Q: The target is a phosphotransferase from Cohnella cholangitidis, possibly just one domain of it: MDSAHPLCTADRVKSFCTAPPAEFIEVAEELRSIGGAIQGFRALLDTFRTLPHQLIHGDINHSNSLVSGADSNRLAAILDFEFCTWDLRVMEIAVMISGFLNGNDVMAKIELFLRGAGEQLSLDRAEIEAIPSLVRLRNLDVFLHFLGRYWDGVDDLSVLLEQTRSVHEGLSELKRVEERLSELSFRYLMP

The starting design is an 82-residue minibinder: SSLEELMEEYEELEENLMGIMEKLMEKMDEYIEVDRNSDGGDEDDKKELEELMVMIMALEFRIMMVQYRMHDVMMQIMEALQ

This is the structural model for those sequences.
């Protein structure tokens, strides 16, 4: 069963997050929050489909319809694979910023990073506007990656529980800091 | 010519890359020195190490961006030579 099945990816993820198995009771609230974030991001992605093509390097009409049923590509199926390949340079920033969310001194690290990254580089306004959403996407991608690994029998329950808590913590921190993150991104990455 | 402009841009990117890599090596040396002199429990040393790591990450990001542009320019050079 190598072909992607939409019911196996999108509906299964939604059901898992809203009505998790009993062994996930200790992270039920975290899962509900993550599930809501996934659904909210899908609505945002639909909005991105109406934006000028300069924000998305692939054509929206050529979205990748391939869904891997047995591996870690479930994020691509849920969020449209074209978005995951959106401009590598801004996604690299989002990945690095997402790494600060679970630590100490989050805003100080973000500002120090953005200042250094922007010394001889500037991004387009559309790229900068996307940074908070891409940081959110990175966190959701981490969750979906480990959910897929758990479903494939690669990881034990304890790994997915730990990642669920970590991703929820990161998303919560992002929510607290995203306005300031956007302000600093414009300050240091806009020419 | 377009090919001539691309080759000049590639050379400028190489010079930029070397400059950033030199800064990266300097920051890595600073990190190593602070780490070696740290007694492990000093909060000021821990904060300095974290700040140096963030600066290193910013330089690594800049290196990636230059390398992506160099790749793009090289592909255009190869197309122009066909």
């Amino acid at each position: 069963m190598d072909s992607a099945h939409p019911l196996c990816t999108a509906d299964r993820v939604k059901s898992f997050c809203t009505a998790p198995p009993a062994e996930f009771i200790e992270v039920a609230e975290e899962l509900r929050s993550i599930g809501g974030a996934i659904q909210g991001f899908r609505a945002l992605l639909d909005t991105f489909r109406t934006l000028p093509h300069q924000l998305i390097h692939g054509d929206i009409n050529h979205s990748n319809s391939l869904v891997s049923g047995a591996d870690s590509n479930r994020l691509a199926a849920i969020l449209d694979f074209e978005f995951c390949t959106w401009d590598l340079r801004v996604m690299e920033i989002a990945v690095m910023i997402s790494g600060f969310l679970n630590g100490n001194d989050v805003m100080a690290k973000i500002e120090l990073f953005l200042r250094g990254a922007g010394e001889q580089l500037s991004l387009d306004r559309a790229e900068i506007e996307a940074i908070p959403s891409l940081v959110r996407l990175r966190n959701l991608d981490v969750f979906l990656h480990f959910l897929g690994r758990y479903w494939d029998g690669v990881d034990d329950l304890s790994v997915l529980l730990e990642q669920t808590r970590s991703v929820h913590e990161g998303l919560s921190e992002l929510k607290r800091v995203e306005e300031r993150l956007s302000e600093l991104s414009f300050r240091y990455l806009m020419p | 010519s377009s090919l001539e402009e691309l080759m000049e841009e590639y050379e400028e990117l190489e010079e930029n890359l070397m400059g950033i890599m030199e800064k990266l090596m300097e920051k890595m040396d600073e990190y190593i020195e602070v780490d070696r002199n740290s007694d492990g429990g000093d909060e000021d040393d821990k904060k300095e190490l974290e700040e140096l790591m963030v600066m290193i990450m910013a330089l690594e990001f800049r290196i990636m961006m230059v390398q992506y542009r160099m790749h793009d320019v090289m592909m255009q050079i190869m197309e122009a030579l066909q």

How does it sit?

A: The structures and binding effects described here are computed, not measured. The binder's second helix lays V54, M57, A58 and F61 against a largely hydrophobic target surface that includes I93, M96, F100, L112, F113, G116 and A117. Around it, binder K47, E50 and R62 form salt bridges with target D105, K109 and E119, respectively.

Q: What does A to L at binder position 58 do to the complex's predicted strength?

A: Weakens it greatly. A58 fits against target F113 and G116, while the leucine candidate has no reliable placement. Glycine lets a helix approach closely, probably leaving too little room for leucine.

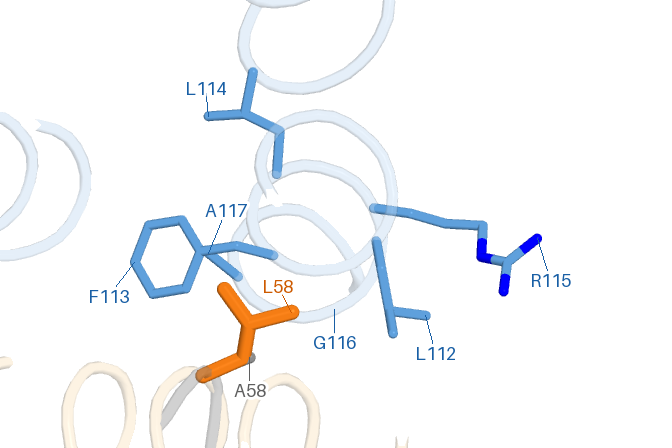
A to L at position 58, overlaid on the earlier pose near target F113 and G116, with the old side chain gray, the new orange and target residues blue. In every panel, a dashed line is a polar contact in that particular model; the text goes by what most predictions agree on, which may be fewer bonds.

Q: Is R to W at position 62 predicted to bind tighter, looser or the same?

A: Much looser. R62 touches target A117 and pairs with E119; with tryptophan, no dependable pose emerges. The rigid ring may suit this polar edge poorly.

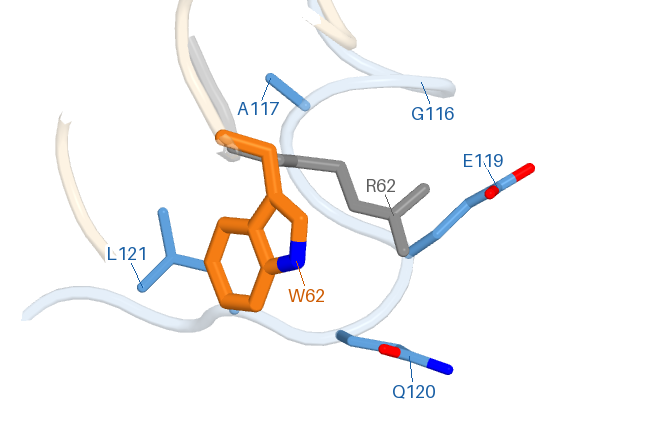
R to W at position 62, overlaid on the earlier pose near target A117 and E119.

Q: True or false: E to R at position 51 lowers predicted binding.

A: False; it is about the same. Both side chains rest on target L112, probably through their carbon stems, which would make the charge unimportant. The starting design stays.

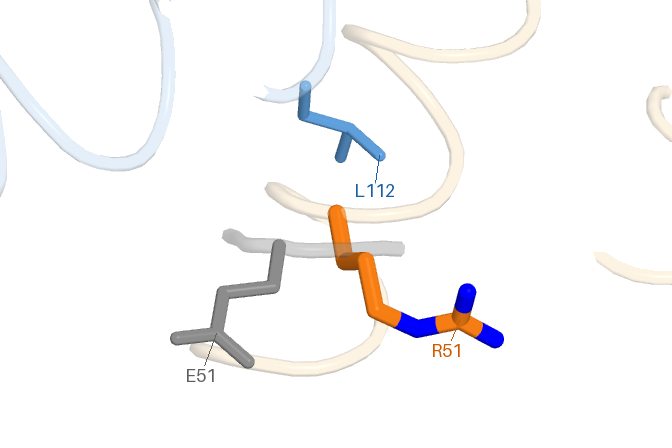
E to R at position 51, beside target L112.

Q: How do E to L at position 50 and M to I at position 65 affect modelled strength?

A: Not notably. E50's salt bridge to target K109 disappears, as does M65's packing against target R89 and L121. The binder sits differently, however, so this says little about those contacts' worth in the original pose.

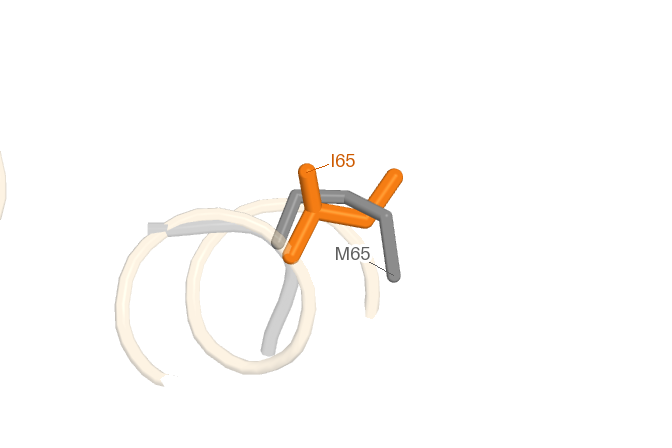
M to I at position 65, with the old binder overlaid on the new pose.

Q: Your predicted verdict on V to Y at position 34?

A: Tighter, making this the best design so far. Neither residue, on the first helix, keeps contact with the target. Binder A58 gains target A117 and binder M64 gains target M96, but any effect of the tyrosine seems indirect.

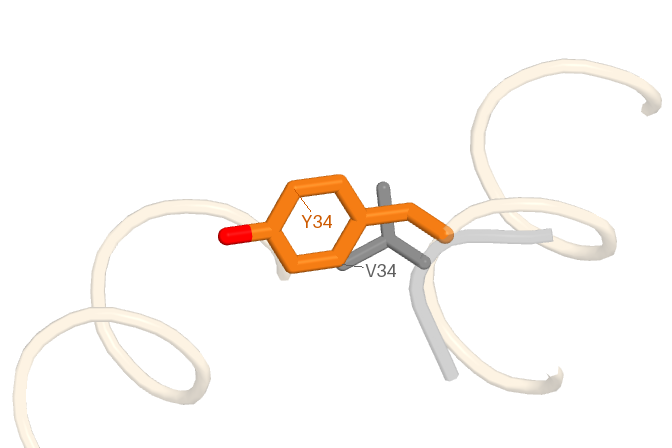
V to Y at position 34, with no target residue nearby.

Q: True or false: M to A at position 65 is expected to bind less well than the best design so far.

A: False; it binds about as well. Alanine gives up methionine's contacts with target R89 and L121, and the binder adopts another pose, which may compensate. M65 stays.

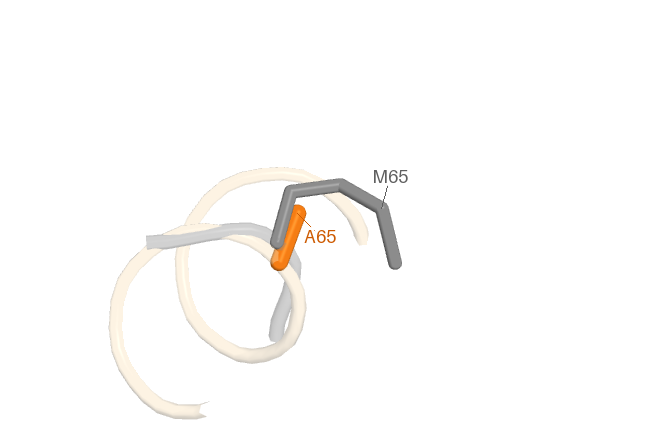
M to A at position 65, with the old binder overlaid on the new pose.

Q: What do M to P at position 57, A to E at position 58 and F to D at position 61 do to predicted strength?

A: Weaken it. The original trio covers the target's hydrophobic patch, including M96, F100 and F113. In the new pose, P57 and D61 only graze target Q120, and E58 has no lasting contact. Proline disrupts helices and charges are costly to bury, so any of the three could be responsible.

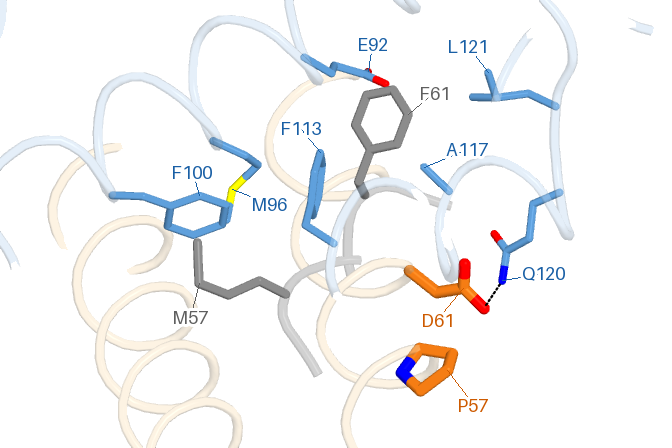
M to P at position 57 and F to D at position 61, with target M96, F100, F113 and Q120.

Q: Tighter, looser or the same in the model: E to A at position 11, I to V at position 20 and R to Q at position 62?

A: Tighter, and all three carry forward. Q62 trades arginine's salt bridge for hydrogen bonds to target E119 and the backbone of G116, and lies against target Q120. Binder N16 and V66 also gain Q120, while V20 just brushes it and position 11 stays off the interface. The polar network plausibly outweighs a few lost hydrophobic contacts, though no substitution is isolated.

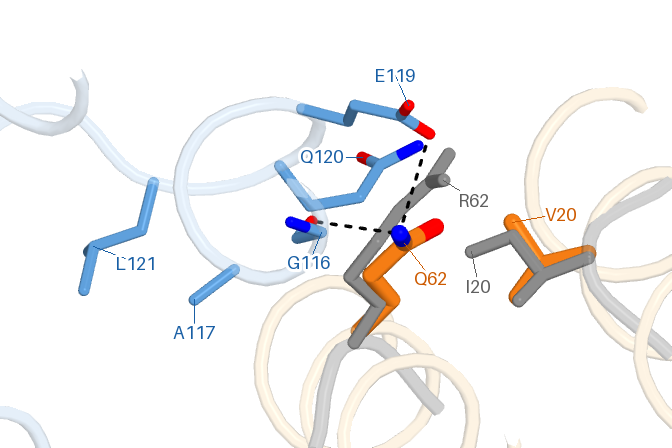
R to Q at position 62 and I to V at position 20, with target G116, E119 and Q120.

Q: True or false: A to L at position 58 with F to I at position 61 reduces predicted binding.

A: True. The pose changes, L58 loses alanine's contacts, and I61 touches only target Q120, whereas F61 spans target E92, I93, F113, A117 and L121. Leucine already hurts alone in the starting design, so isoleucine's share is unclear.

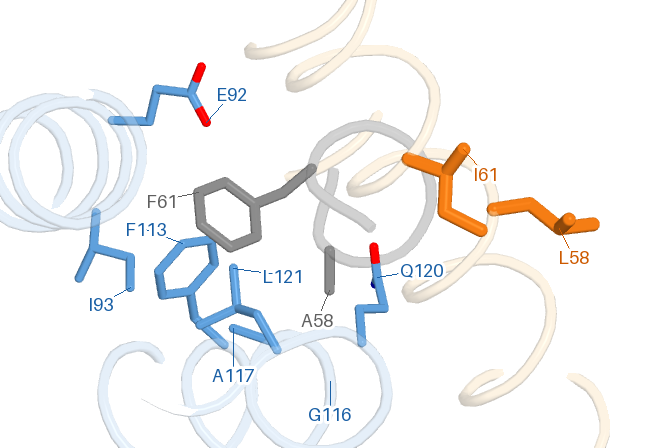
A to L at position 58 and F to I at position 61, with target I93, F113, G116 and Q120.

Q: What happens to computed strength with V to Y at position 20 and M to Q at position 65?

A: It falls sharply. Y20 hydrogen-bonds to target Q120, and Q65 leaves target R89 and L121 for Q120 too. The binder shifts, losing N16's hydrogen bond and A58's contact with target G116. Crowding around Q120 may be the cause.

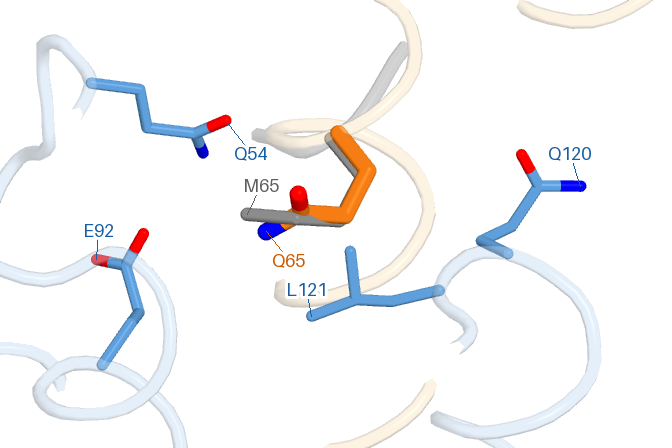
M to Q at position 65, with the old binder overlaid on the new pose near target Q120 and L121.

Q: And the predicted verdict on E to K at position 50 with A to V at position 58?

A: Far looser. Both positions lose their target contacts, and in the shifted pose binder V54 leaves target F100 and F113. Lysine could repel target K109, and branched valine could crowd target G116.

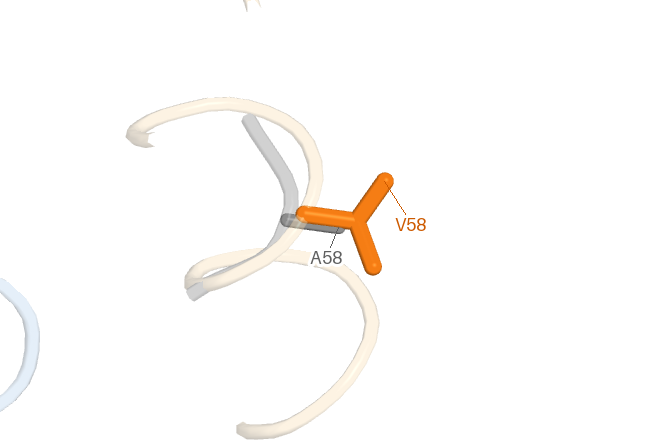
A to V at position 58, with the old binder overlaid on the new pose.

Q: True or false: V to I at position 54 with M to D at position 55 lowers expected affinity.

A: True. Yet I54 keeps valine's partners, target F100, K109, L112 and F113, and D55 still meets target L112. The contacts don't explain the drop, though aspartate is a poor chemical match for leucine.

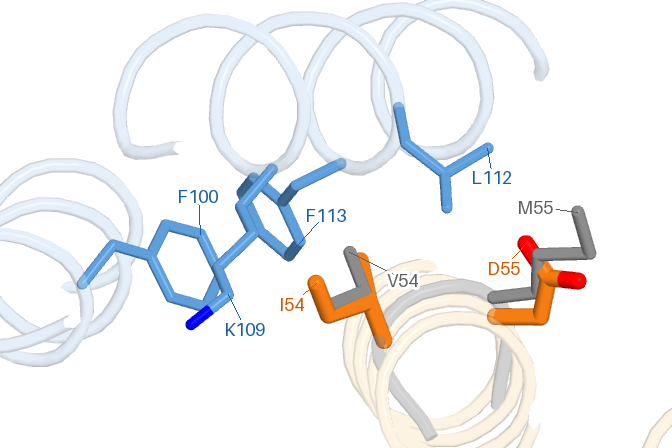
V to I at position 54 and M to D at position 55, with target F100, K109, L112 and F113.

Q: What does D to S at position 42 do to predicted strength?

A: Nothing notable. This binder loop position has no steady target contact either way, and D42 stays.

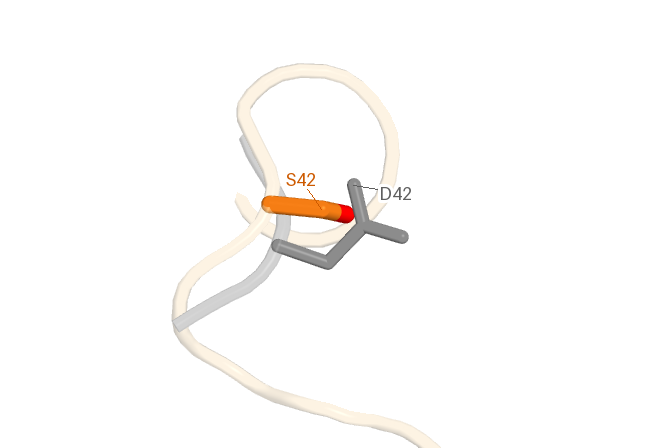
D to S at position 42, with no target residue nearby.

Q: Is V to I at both positions 20 and 54 modelled as tighter, looser or the same?

A: Looser. I20 leans more on target Q120, and I54 keeps the same four partners as valine. Both candidates with I54 lose ground, hinting at a site sized for valine, but each carries a second substitution.

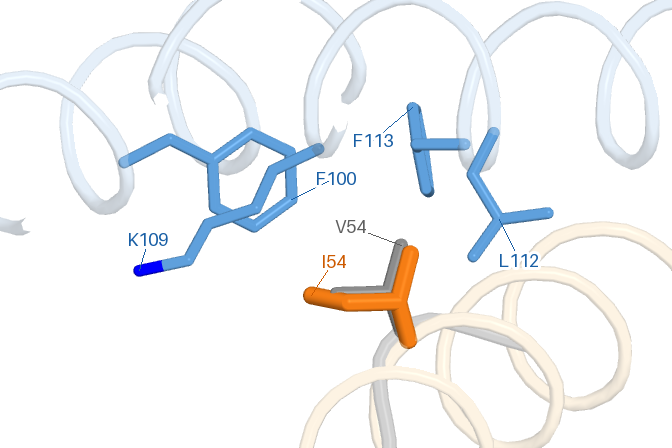
V to I at position 54, among target F100, K109, L112 and F113.

Q: True or false: Y to F at position 68 weakens predicted binding.

A: False; little changes. Y68 now lies against target L88 and R89, and phenylalanine keeps only L88. The hydroxyl seems dispensable, though Y68 stays.

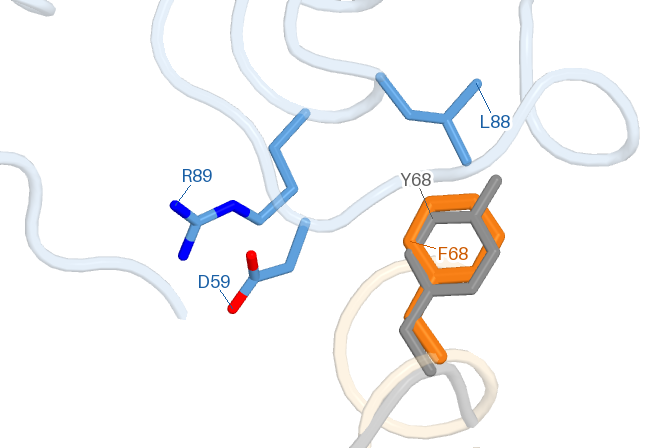
Y to F at position 68, beside target L88 and R89.

Q: What do E to V at position 15 and E to D at position 50 do to computed strength?

A: Strengthen it, so both carry forward. Position 15 stays off the interface. The shorter D50 keeps the salt bridge to target K109 without glutamate's close approach to target D105. Less repulsion is a plausible reason, though V15 may contribute.

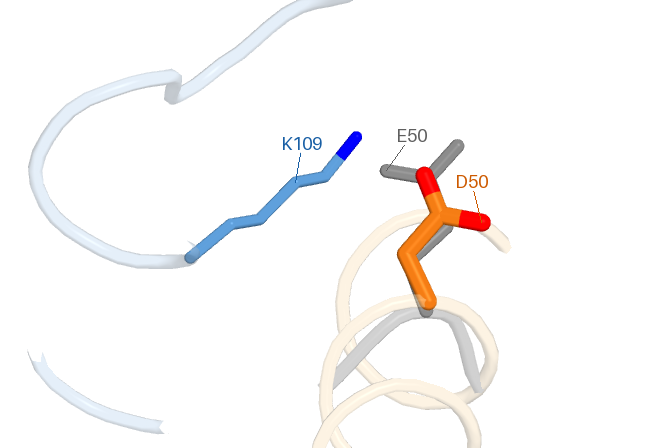
E to D at position 50, beside target K109.

Q: Your predicted verdict on V to Q at position 66, R to N at position 69 and D to W at position 72?

A: Much looser. Q66 only skims target Q120, where valine packs, and N69 loses arginine's hydrogen bond to it. Position 72 makes no steady contact either way. Binder M65 also loses target L121, so this end of the interface seems to loosen.

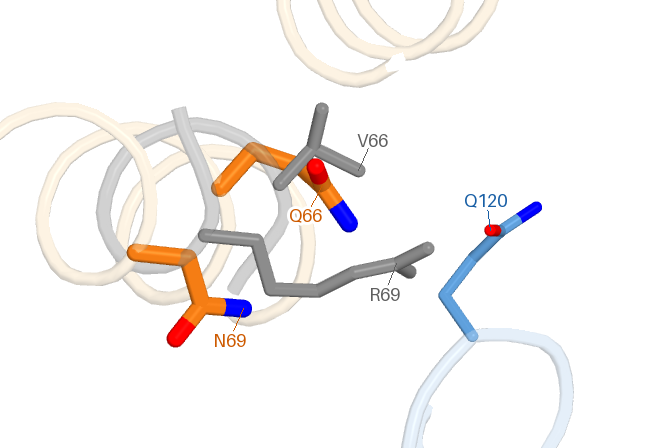
V to Q at position 66 and R to N at position 69, beside target Q120.

Q: Which design is best overall?

A: The one with A11, V15, V20, Y34, D50 and Q62. It is predicted to bind far better than the start, with a confidently modelled interface: SSLEELMEEYAELEVNLMGVMEKLMEKMDEYIEYDRNSDGGDEDDKKELDELMVMIMALEFQIMMVQYRMHDVMMQIMEALQ

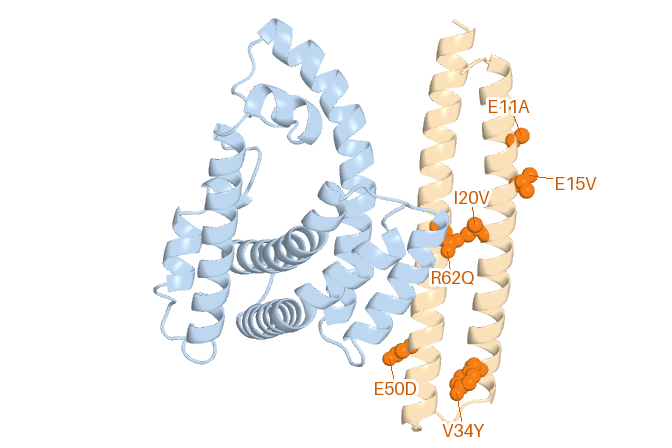
The final complex, with the target pale blue, the binder pale orange and the substituted side chains as orange spheres.

Q: What does this target want from a binder?

A: The predictions favor a helix with a closely fitted hydrophobic face: valine at 54 against target F100 and F113, little alanine at 58 over target G116, and aromatic F61 reaching target I93 and L121, flanked by methionines.

At the edges, they favor a short acid at 50 for target K109, glutamine at 62 for target G116 and E119, and binder N16, V66 and R69 around target Q120. Most of these preferences rest on combined substitutions. Binder positions 42, 51 and 68 tolerate the changes tried.

The clearest things to avoid are extra bulk at 58 and tryptophan at 62. Proline or charge in the hydrophobic face, lysine at 50 and isoleucine at 54 also appear only in candidates predicted to bind less well.